Scientist: An aspartate heads a run of four acidic residues on our target, an ACT domain-containing protein. The binder is an antibody Fv, numbered sequentially along each chain.

Target: MQEFNVSLADKPGELAEVASAVGENGINILGCVGMGRSSASVTMVTDDEEATAKVLKDMGRDFEANELLLTTLSNEPGALAKMATKLSDAGINIISFYIMKMEMDAADVALTTDNPEKTKEILGI

Starting design: VH: EVQLQQSGPELVKPGASVKISCKASGYDFTKDKFNWVKQSHGKNLEWIGLIIPFVGLTRYNQKFKGKATLTVDKSSRTAYMELLSLTSEDSAVYYCARSEMSKSRLDVWGAGTTVTVSS VL: DIQMTQTTSSLSASLGDRVTISCRASQDINGLLHWYQQKPDGTVNLLIFYANKLQSGVPSRFSGSGSGTDYSLTISNLEQEDIATYFCQQVHSKSYTFGGGTKLEIK

Predicted complex (target, then binder):
Amino acid sequence: MQEFNVSLADKPGELAEVASAVGENGINILGCVGMGRSSASVTMVTDDEEATAKVLKDMGRDFEANELLLTTLSNEPGALAKMATKLSDAGINIISFYIMKMEMDAADVALTTDNPEKTKEILGI
Amino acid sequence: EVQLQQSGPELVKPGASVKISCKASGYDFTKDKFNWVKQSHGKNLEWIGLIIPFVGLTRYNQKFKGKATLTVDKSSRTAYMELLSLTSEDSAVYYCARSEMSKSRLDVWGAGTTVTVSS
Amino acid sequence: DIQMTQTTSSLSASLGDRVTISCRASQDINGLLHWYQQKPDGTVNLLIFYANKLQSGVPSRFSGSGSGTDYSLTISNLEQEDIATYFCQQVHSKSYTFGGGTKLEIK
């Protein structure tokens, strides 16, 4: 599964243009973060990654696709800290992290790291 | 490897409801999209809707809003479709089909569940 | 909703023939179209995705083509096991739709 990082010009309407094109092609955005601090970009996770890549290429947009890992944490205090410490002890950096769904006793989460294969081993996924 | 097992045939009366099941095996159920498809008179296929367990998203064909309700039970790895207020128009074969959560193509189909609505 | 039209509902051909099945969308669907095979016993298989990409495990005698509103599925060197009904599906809109199907018989 992939996370898309799309470069935007720092001007009004850029995110709306990308999101509209994705939506017009029947693609759901499952997670999205717009960033406009040092450089403008949007990070998105969709329910049709092949169609998303095609839409972005057809628009002429620069983007990167990164492996997105899915796992479930207990919905208890310190669960994220435990996972983060486990990865840190193995020398792995978490690049991005999303809460995709929150339930009473669990949270379904997605992340990207600088070592996806080792992350899968450590998390048992 | 990936398999979808659907519940058996249903014979029901007009005005009743029915809940049919689709059990997934051989993989992590929560990382898929589950689609439901109606086949009328052995020919026409209609997409009913989908559910994405990992994010709790449902999407329905407008025609089936109020007719069909899609749910999942993660612990039993089972997707469900409930059909309400049945009429003879609802007599059909109902398929569950899955795609990976980040894809649209239905690469695994169940064998179908026949629903017969008769007085 | 996007309507998908398969104008040929039934088709007869001989073993070894080249067969083309057409599908037309009511609007441009940007190649966001899949092809399915339904065997006489009801078993449904994915054949082609995104108009022209072959699903893993599907024989190379199956191919897809098209763009915009016009798409086709081609079966070269027709075999007995290809007796089935073939459906196109658009995935361009929020509400997916299927074509009416083309039943292929071997004479």
């Amino acid at each position: 599964m992939q996370e898309f990082n799309v470069s935007l010009a720092d001007k009004p309407g850029e995110l709306a243009e990308v999101a509209s094109a994705v939506g017009e092609n029947g693609i759901n955005i499952l997670g999205c973060v717009g960033m406009g601090r040092s450089s403008a970009s949007v990070t998105m996770v969709t329910d049709d990654e092949e169609a998303t890549a095609k839409v972005l290429k057809d628009m002429g947009r620069d983007f990167e696709a990164n492996e997105l890992l899915l796992t479930t944490l207990s919905n208890e205090p310190g669960a994220l800290a435990k996972m983060a410490t486990k990865l840190s002890d193995a020398g792995i950096n978490i690049i991005s992290f999303y809460i995709m769904k929150m339930e009473m006793d669990a949270a379904d989460v997605a992340l990207t790291t600088d070592n996806p294969e080792k992350t899968k081993e450590i998390l048992g996924i | 490897e990936v398999q979808l097992q659907q519940s058996g045939p249903e014979l029901v009366k007009p005005g009743a409801s029915v809940k049919i099941s689709c059990k997934a095996s051989g993989y992590d159920f929560t990382k898929d999209k589950f689609n439901w498809v109606k086949q009328s008179h052995g020919k026409n296929l209609e997409w009913i809707g989908l559910i994405i367990p990992f994010v709790g998203l449902t999407r329905y064909n407008q025609k089936f809003k109020g007719k069909a309700t899609l749910t999942v039970d993660k612990s039993s790895r089972t997707a469900y479709m409930e059909l309400l207020s049945l009429t003879s128009e609802d007599s059909a074969v109902y398929y569950c089909a899955r795609s990976e959560m980040s894809k649209s193509r239905l690469d695994v189909w169940g064998a179908g569940t026949t629903v017969t609505v008769s007085s | 909703d996007i309507q998908m039209t398969q104008t040929t509902s039934s088709l007869s051909a001989s073993l070894g023939d080249r067969v083309t099945i057409s599908c037309r969308a009511s609007q441009d669907i940007n190649g966001l179209l899949h092809w399915y095979q339904q065997k006489p016993d009801g078993t449904v298989n994915l054949l082609i995705f995104y108009a022209n990409k072959l699903q893993s495990g599907v024989p190379s005698r199956f191919s897809g083509s098209g763009s915009g509103t016009d798409y086709s599925l081609t079966i070269s060197n027709l075999e007995q096991e290809d007796i089935a009904t073939y459906f196109c599906q658009q995935v361009h809109s929020k509400s997916y739709t299927f074509g009416g199907g083309t039943k292929l018989e071997i004479k």

Colleague: Every structure and binding verdict here is computed rather than measured. I label binder residues heavy or light; all others are the target's. The best design so far is the template.

Scientist: Light L32 rests against target N25 and A51. Does light L32F improve binding?

Colleague: Yes, predicted binding goes up, and this becomes the template. The ring keeps both contacts and reaches K54 and V55, probably covering more of the helical surface.

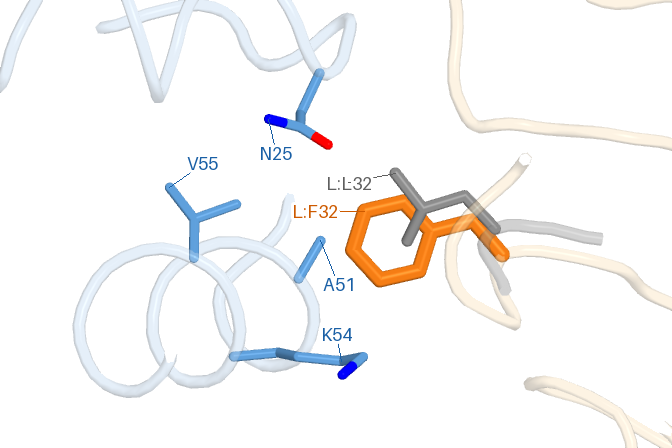
Light L32F, old side chain gray and new orange, with target N25, A51, K54 and V55 in blue. Only one of the repeated predictions is pictured each time, with dashes for its possible hydrogen bonds; the discussion ignores those that don't recur across predictions.

Scientist: Heavy K103 makes a backbone hydrogen bond with D47 and a salt bridge with E49. Would heavy K103R be preferred?

Colleague: No, neither is predicted to bind better, so the template stays. The backbone bond survives while the salt bridge goes, suggesting that bridge matters little.

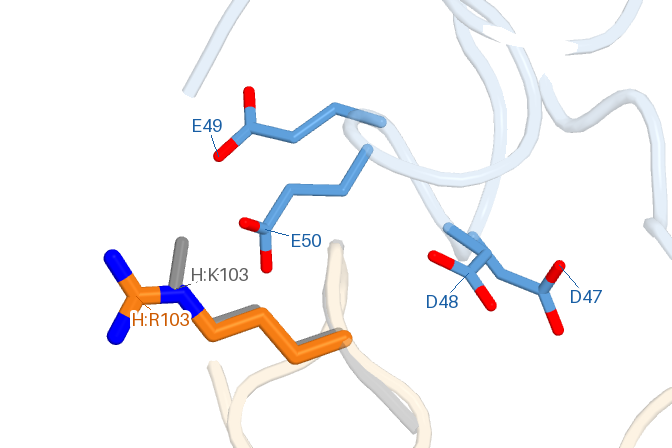
Heavy K103R beside target D47 and E49.

Scientist: Heavy S102 touches M1 and hydrogen-bonds to E49 through backbone and side chain. Which way would heavy S102G move binding?

Colleague: Sharply downward in the prediction, with no reliable pose. Glycine removes the side chain and may loosen the CDR-H3 loop.

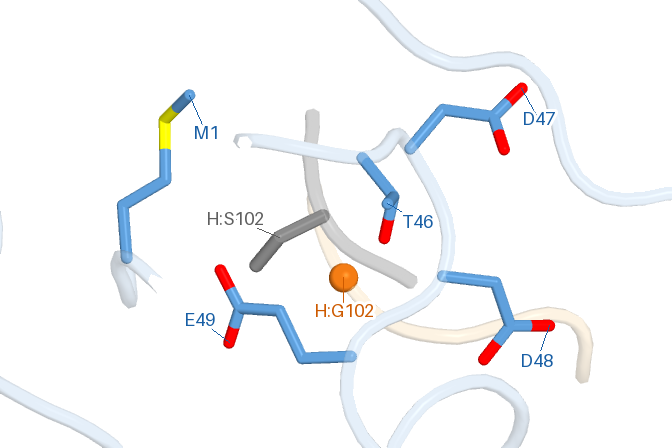
Heavy S102G near target M1 and E49.

Scientist: Heavy F54 contacts L70, M100, D108 and V109; heavy V55, L30 and M100; heavy K103, D47 and E49; light F32, the helical patch. Evaluate heavy F54H+V55E+K103N with light F32D.

Colleague: A far worse predicted binder, which cannot be placed confidently. Polar or acidic groups replacing hydrophobic contacts on an acidic target are a plausible cause, though this trial isolates no substitution.

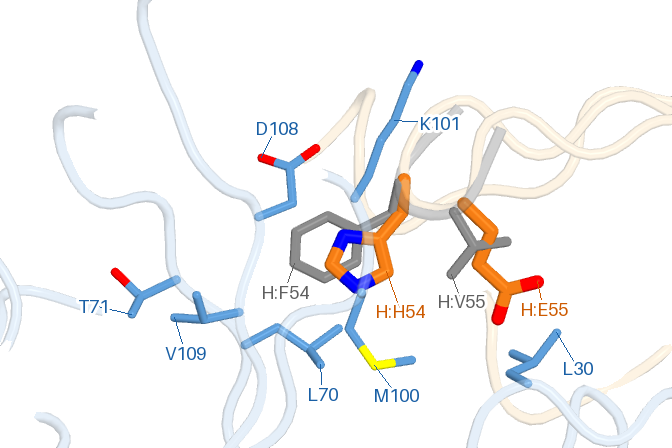
Heavy F54H+V55E laid onto the earlier pose, with target L30, L70, M100 and D108.

Scientist: Heavy M101 touches M1 and L70, light G31 has no stable contact, and light H92 bonds to N25 and G26. Would heavy M101I with light G31E+H92R bind better or worse?

Colleague: Better, by prediction, and all three enter the template. Heavy I101 adds L30, light R92 keeps the same bonds, and light E31 finds no steady partner. Snugger hydrophobic packing may explain it, but the credit cannot be divided.

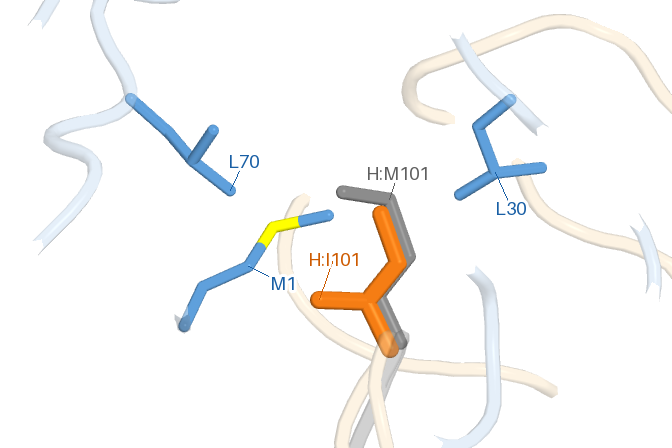
Heavy M101I among target M1, L30 and L70.

Scientist: Heavy I101 occupies that hydrophobic patch, light F32 lies on the helices, and light Y50 bonds to D48 and touches E50 and A51. Does heavy I101K with light F32Y+Y50N help?

Colleague: No, modelled binding is far worse, and the pose is uncertain. Burying a charge among hydrophobic residues could be costly, as could losing the ring at light 50.

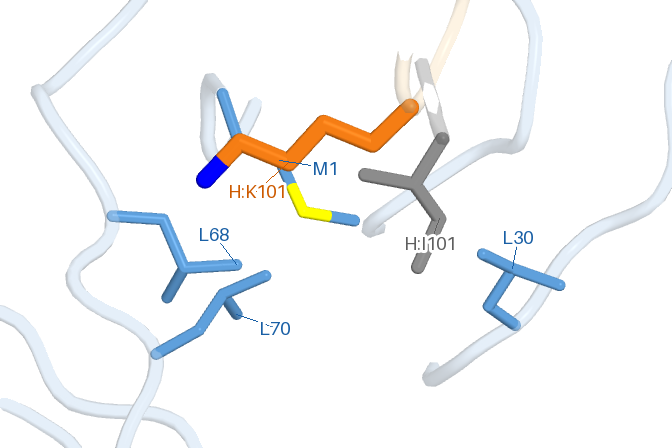
Heavy I101K laid onto the earlier pose, with target M1, L30 and L70.

Scientist: Heavy K103 contacts D47 and E49, heavy S104 bonds to D48, light S93 grazes G26, and light Y96 has no regular partner. Would heavy K103R+S104R with light S93G+Y96S be preferred?

Colleague: Yes, it is expected to bind better and becomes the template. Heavy R104 forms a salt bridge with D48 and bonds to the N25 and G26 backbones. Elsewhere, heavy R59 trades G26 for N28, and the light chain loses contacts with D58 and A51. Heavy R104 is the likeliest contributor, since the other substitutions add no contacts, but it is not tested alone.

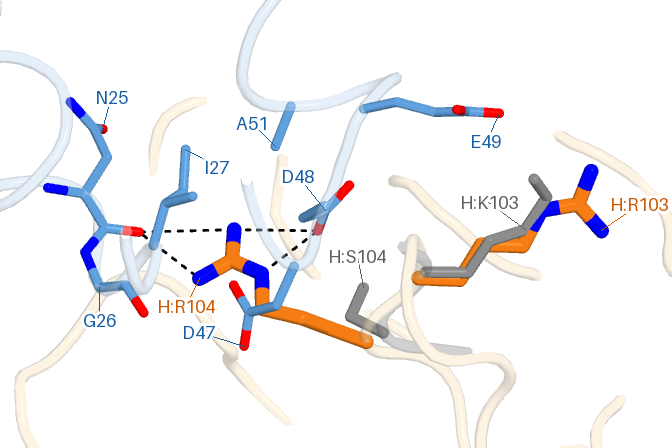
Heavy K103R+S104R with target N25, G26, D47 and D48.

Scientist: Heavy R104 holds D48, N25 and G26, heavy F54 sits on the strands, and light V91 and G93 brush N25 and G26 respectively. Where would heavy F54W+R104H with light V91S+G93L move binding?

Colleague: Steeply downward, as computed. Heavy W54 exchanges V109 for M1 and A110, while the light substitutions only skim the target. Heavy H104 still touches D48 but lacks the salt bridge and hydrogen bonds, which may contribute to the drop.

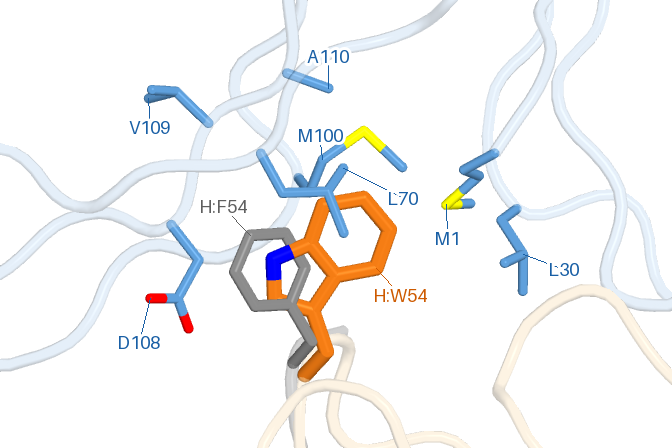
Heavy F54W with target M1, L70, M100, V109 and A110.

Scientist: Heavy R59 bonds to N28, heavy I101 now touches M1 and L30, and heavy S102 holds E49. Evaluate heavy R59G+I101Y+S102P.

Colleague: A much worse binder in the model. Heavy G59 loses N28, heavy Y101 leaves L30 for D47 and E49, and heavy P102 retains E49. Neighbouring contacts with L70, M100 and V109 disappear, suggesting a poorer fit against the strands.

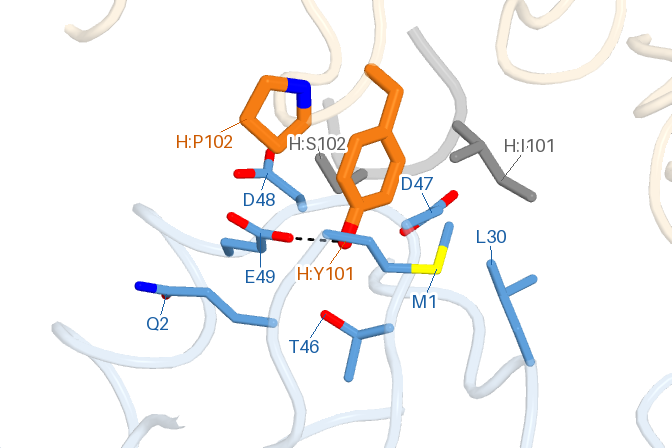
Heavy I101Y+S102P with target M1, L30, D47 and E49.

Scientist: Heavy V55 meets L30 and M100, heavy S102 meets E49, and light F49 just reaches E50. Would heavy V55L+S102G with light F49G bind better or worse?

Colleague: Worse than the template, the prediction says. Heavy L55 keeps its partners, light G49 has none, and heavy G102 keeps only the backbone bond. Heavy K33 also loses its salt bridge with D47. Glycine may again weaken the grip on the acidic stretch.

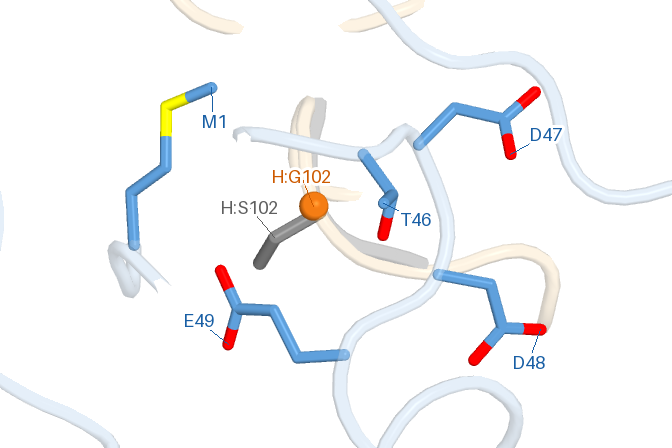
Heavy S102G with target D47, D48 and E49.

Scientist: Heavy I52 skims L30 and D47, heavy G56 grazes K101, heavy S102 bonds to E49, and heavy R104 holds D48, N25 and G26. Does heavy I52Y+G56N+S102E+R104Y improve binding?

Colleague: No, predicted binding is far worse, and the binder shifts position. Heavy Y52 meets M1 and D47, but heavy N56 and Y104 find no stable partners. Heavy E102 lands near D48 and E50, where like charges probably repel.

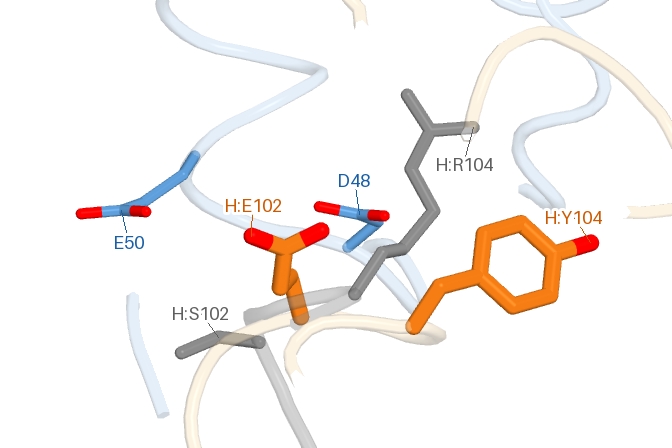
Heavy S102E+R104Y with target D48 and E50, the old binder laid onto the new pose.

Scientist: Heavy R59 contacts N28; light F32, N25, A51 and K54; light Y50, D48 and E50; light G93, faintly, G26. Would heavy R59K with light F32M+Y50M+G93K be preferred?

Colleague: No, the template is predicted to bind better. Light K93 gains a bond to the E24 backbone, but heavy K59 scarcely reaches N28, light M32 loses K54, and light M50 loses D48. Flexible methionines may be poor replacements for these rings.

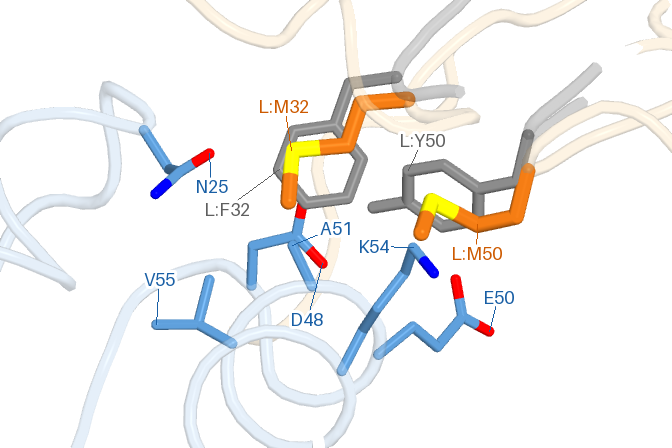
Light F32M+Y50M with target N25, D48, E50, A51 and K54.

Scientist: Heavy R103 bonds to the D47 backbone, heavy R104 and R105 form salt bridges with D48 and E50 respectively, and light R92 bonds to N25 and G26. Which way would heavy R103T+R104Y+R105L with light R92K move binding?

Colleague: Downward, as modelled. Heavy T103 keeps the backbone bond and heavy Y104 bonds to N28 and D47, but both salt bridges vanish, and light K92 loses the N25 hydrogen bond. Removing positive charge beside the acidic stretch probably hurts.

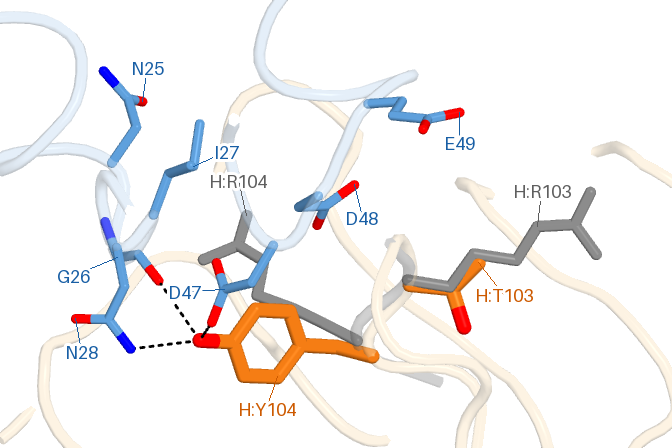
Heavy R103T+R104Y with target N28, D47 and D48.

Scientist: Heavy S99 has no lasting contact, heavy I101 touches M1 and L30, and light R92 holds N25 and G26. Evaluate heavy S99G+I101F with light R92K.

Colleague: A worse predicted binder. Heavy F101 adds L70 and heavy G99 remains without a partner, while light K92 again loses the N25 hydrogen bond. Light K53 also loses its salt bridge with E50. The contacts do not single out a cause.

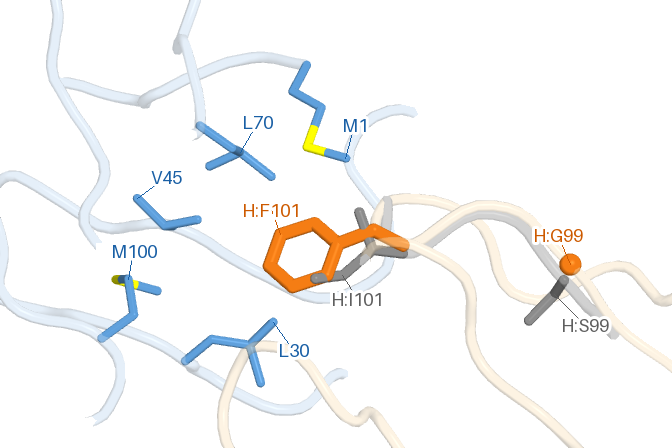
Heavy S99G+I101F with target M1, L30 and L70.

Scientist: Which design is best overall?

Colleague: The template from the seventh trial, carrying heavy M101I+K103R+S104R and light G31E+L32F+H92R+S93G+Y96S. It is predicted to bind far better than the start, with a confidently modelled interface.

Final design: VH: EVQLQQSGPELVKPGASVKISCKASGYDFTKDKFNWVKQSHGKNLEWIGLIIPFVGLTRYNQKFKGKATLTVDKSSRTAYMELLSLTSEDSAVYYCARSEISRRRLDVWGAGTTVTVSS VL: DIQMTQTTSSLSASLGDRVTISCRASQDINEFLHWYQQKPDGTVNLLIFYANKLQSGVPSRFSGSGSGTDYSLTISNLEQEDIATYFCQQVRGKSSTFGGGTKLEIK

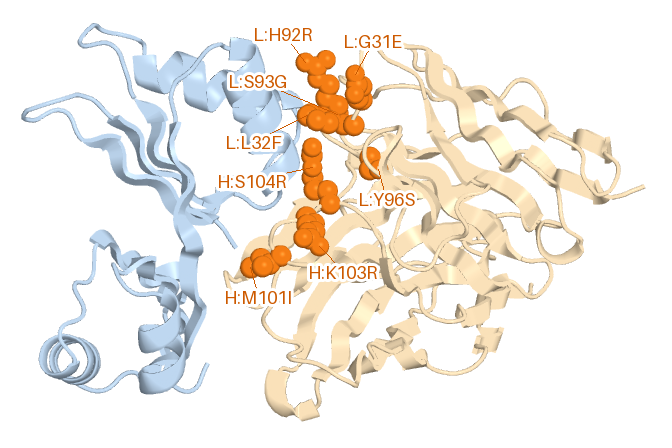
The final complex, target pale blue and binder pale orange, with side chains that differ from the start as orange spheres.

Scientist: What does this target want from a binder?

Colleague: The predictions favor positive charge facing the acidic stretch: heavy K33 at D47, heavy R104 at D48, and heavy R105 and light K53 at E50. Heavy S102 and R103 hold that stretch through backbone bonds, while heavy R59, light Y50 and light R92 hydrogen-bond to N28, D48 and N25 respectively.

They also favor hydrophobic side chains on either side: heavy F54, V55 and I101 over the patch formed by target M1, L30, L70 and M100, and light F32 on the helices.

Glycine at heavy 102 is the clearest thing to avoid. Acid at that position, charge in the hydrophobic patches, rings at heavy 101 and loss of heavy R104 also look unfavorable, though that evidence comes only from combined substitutions.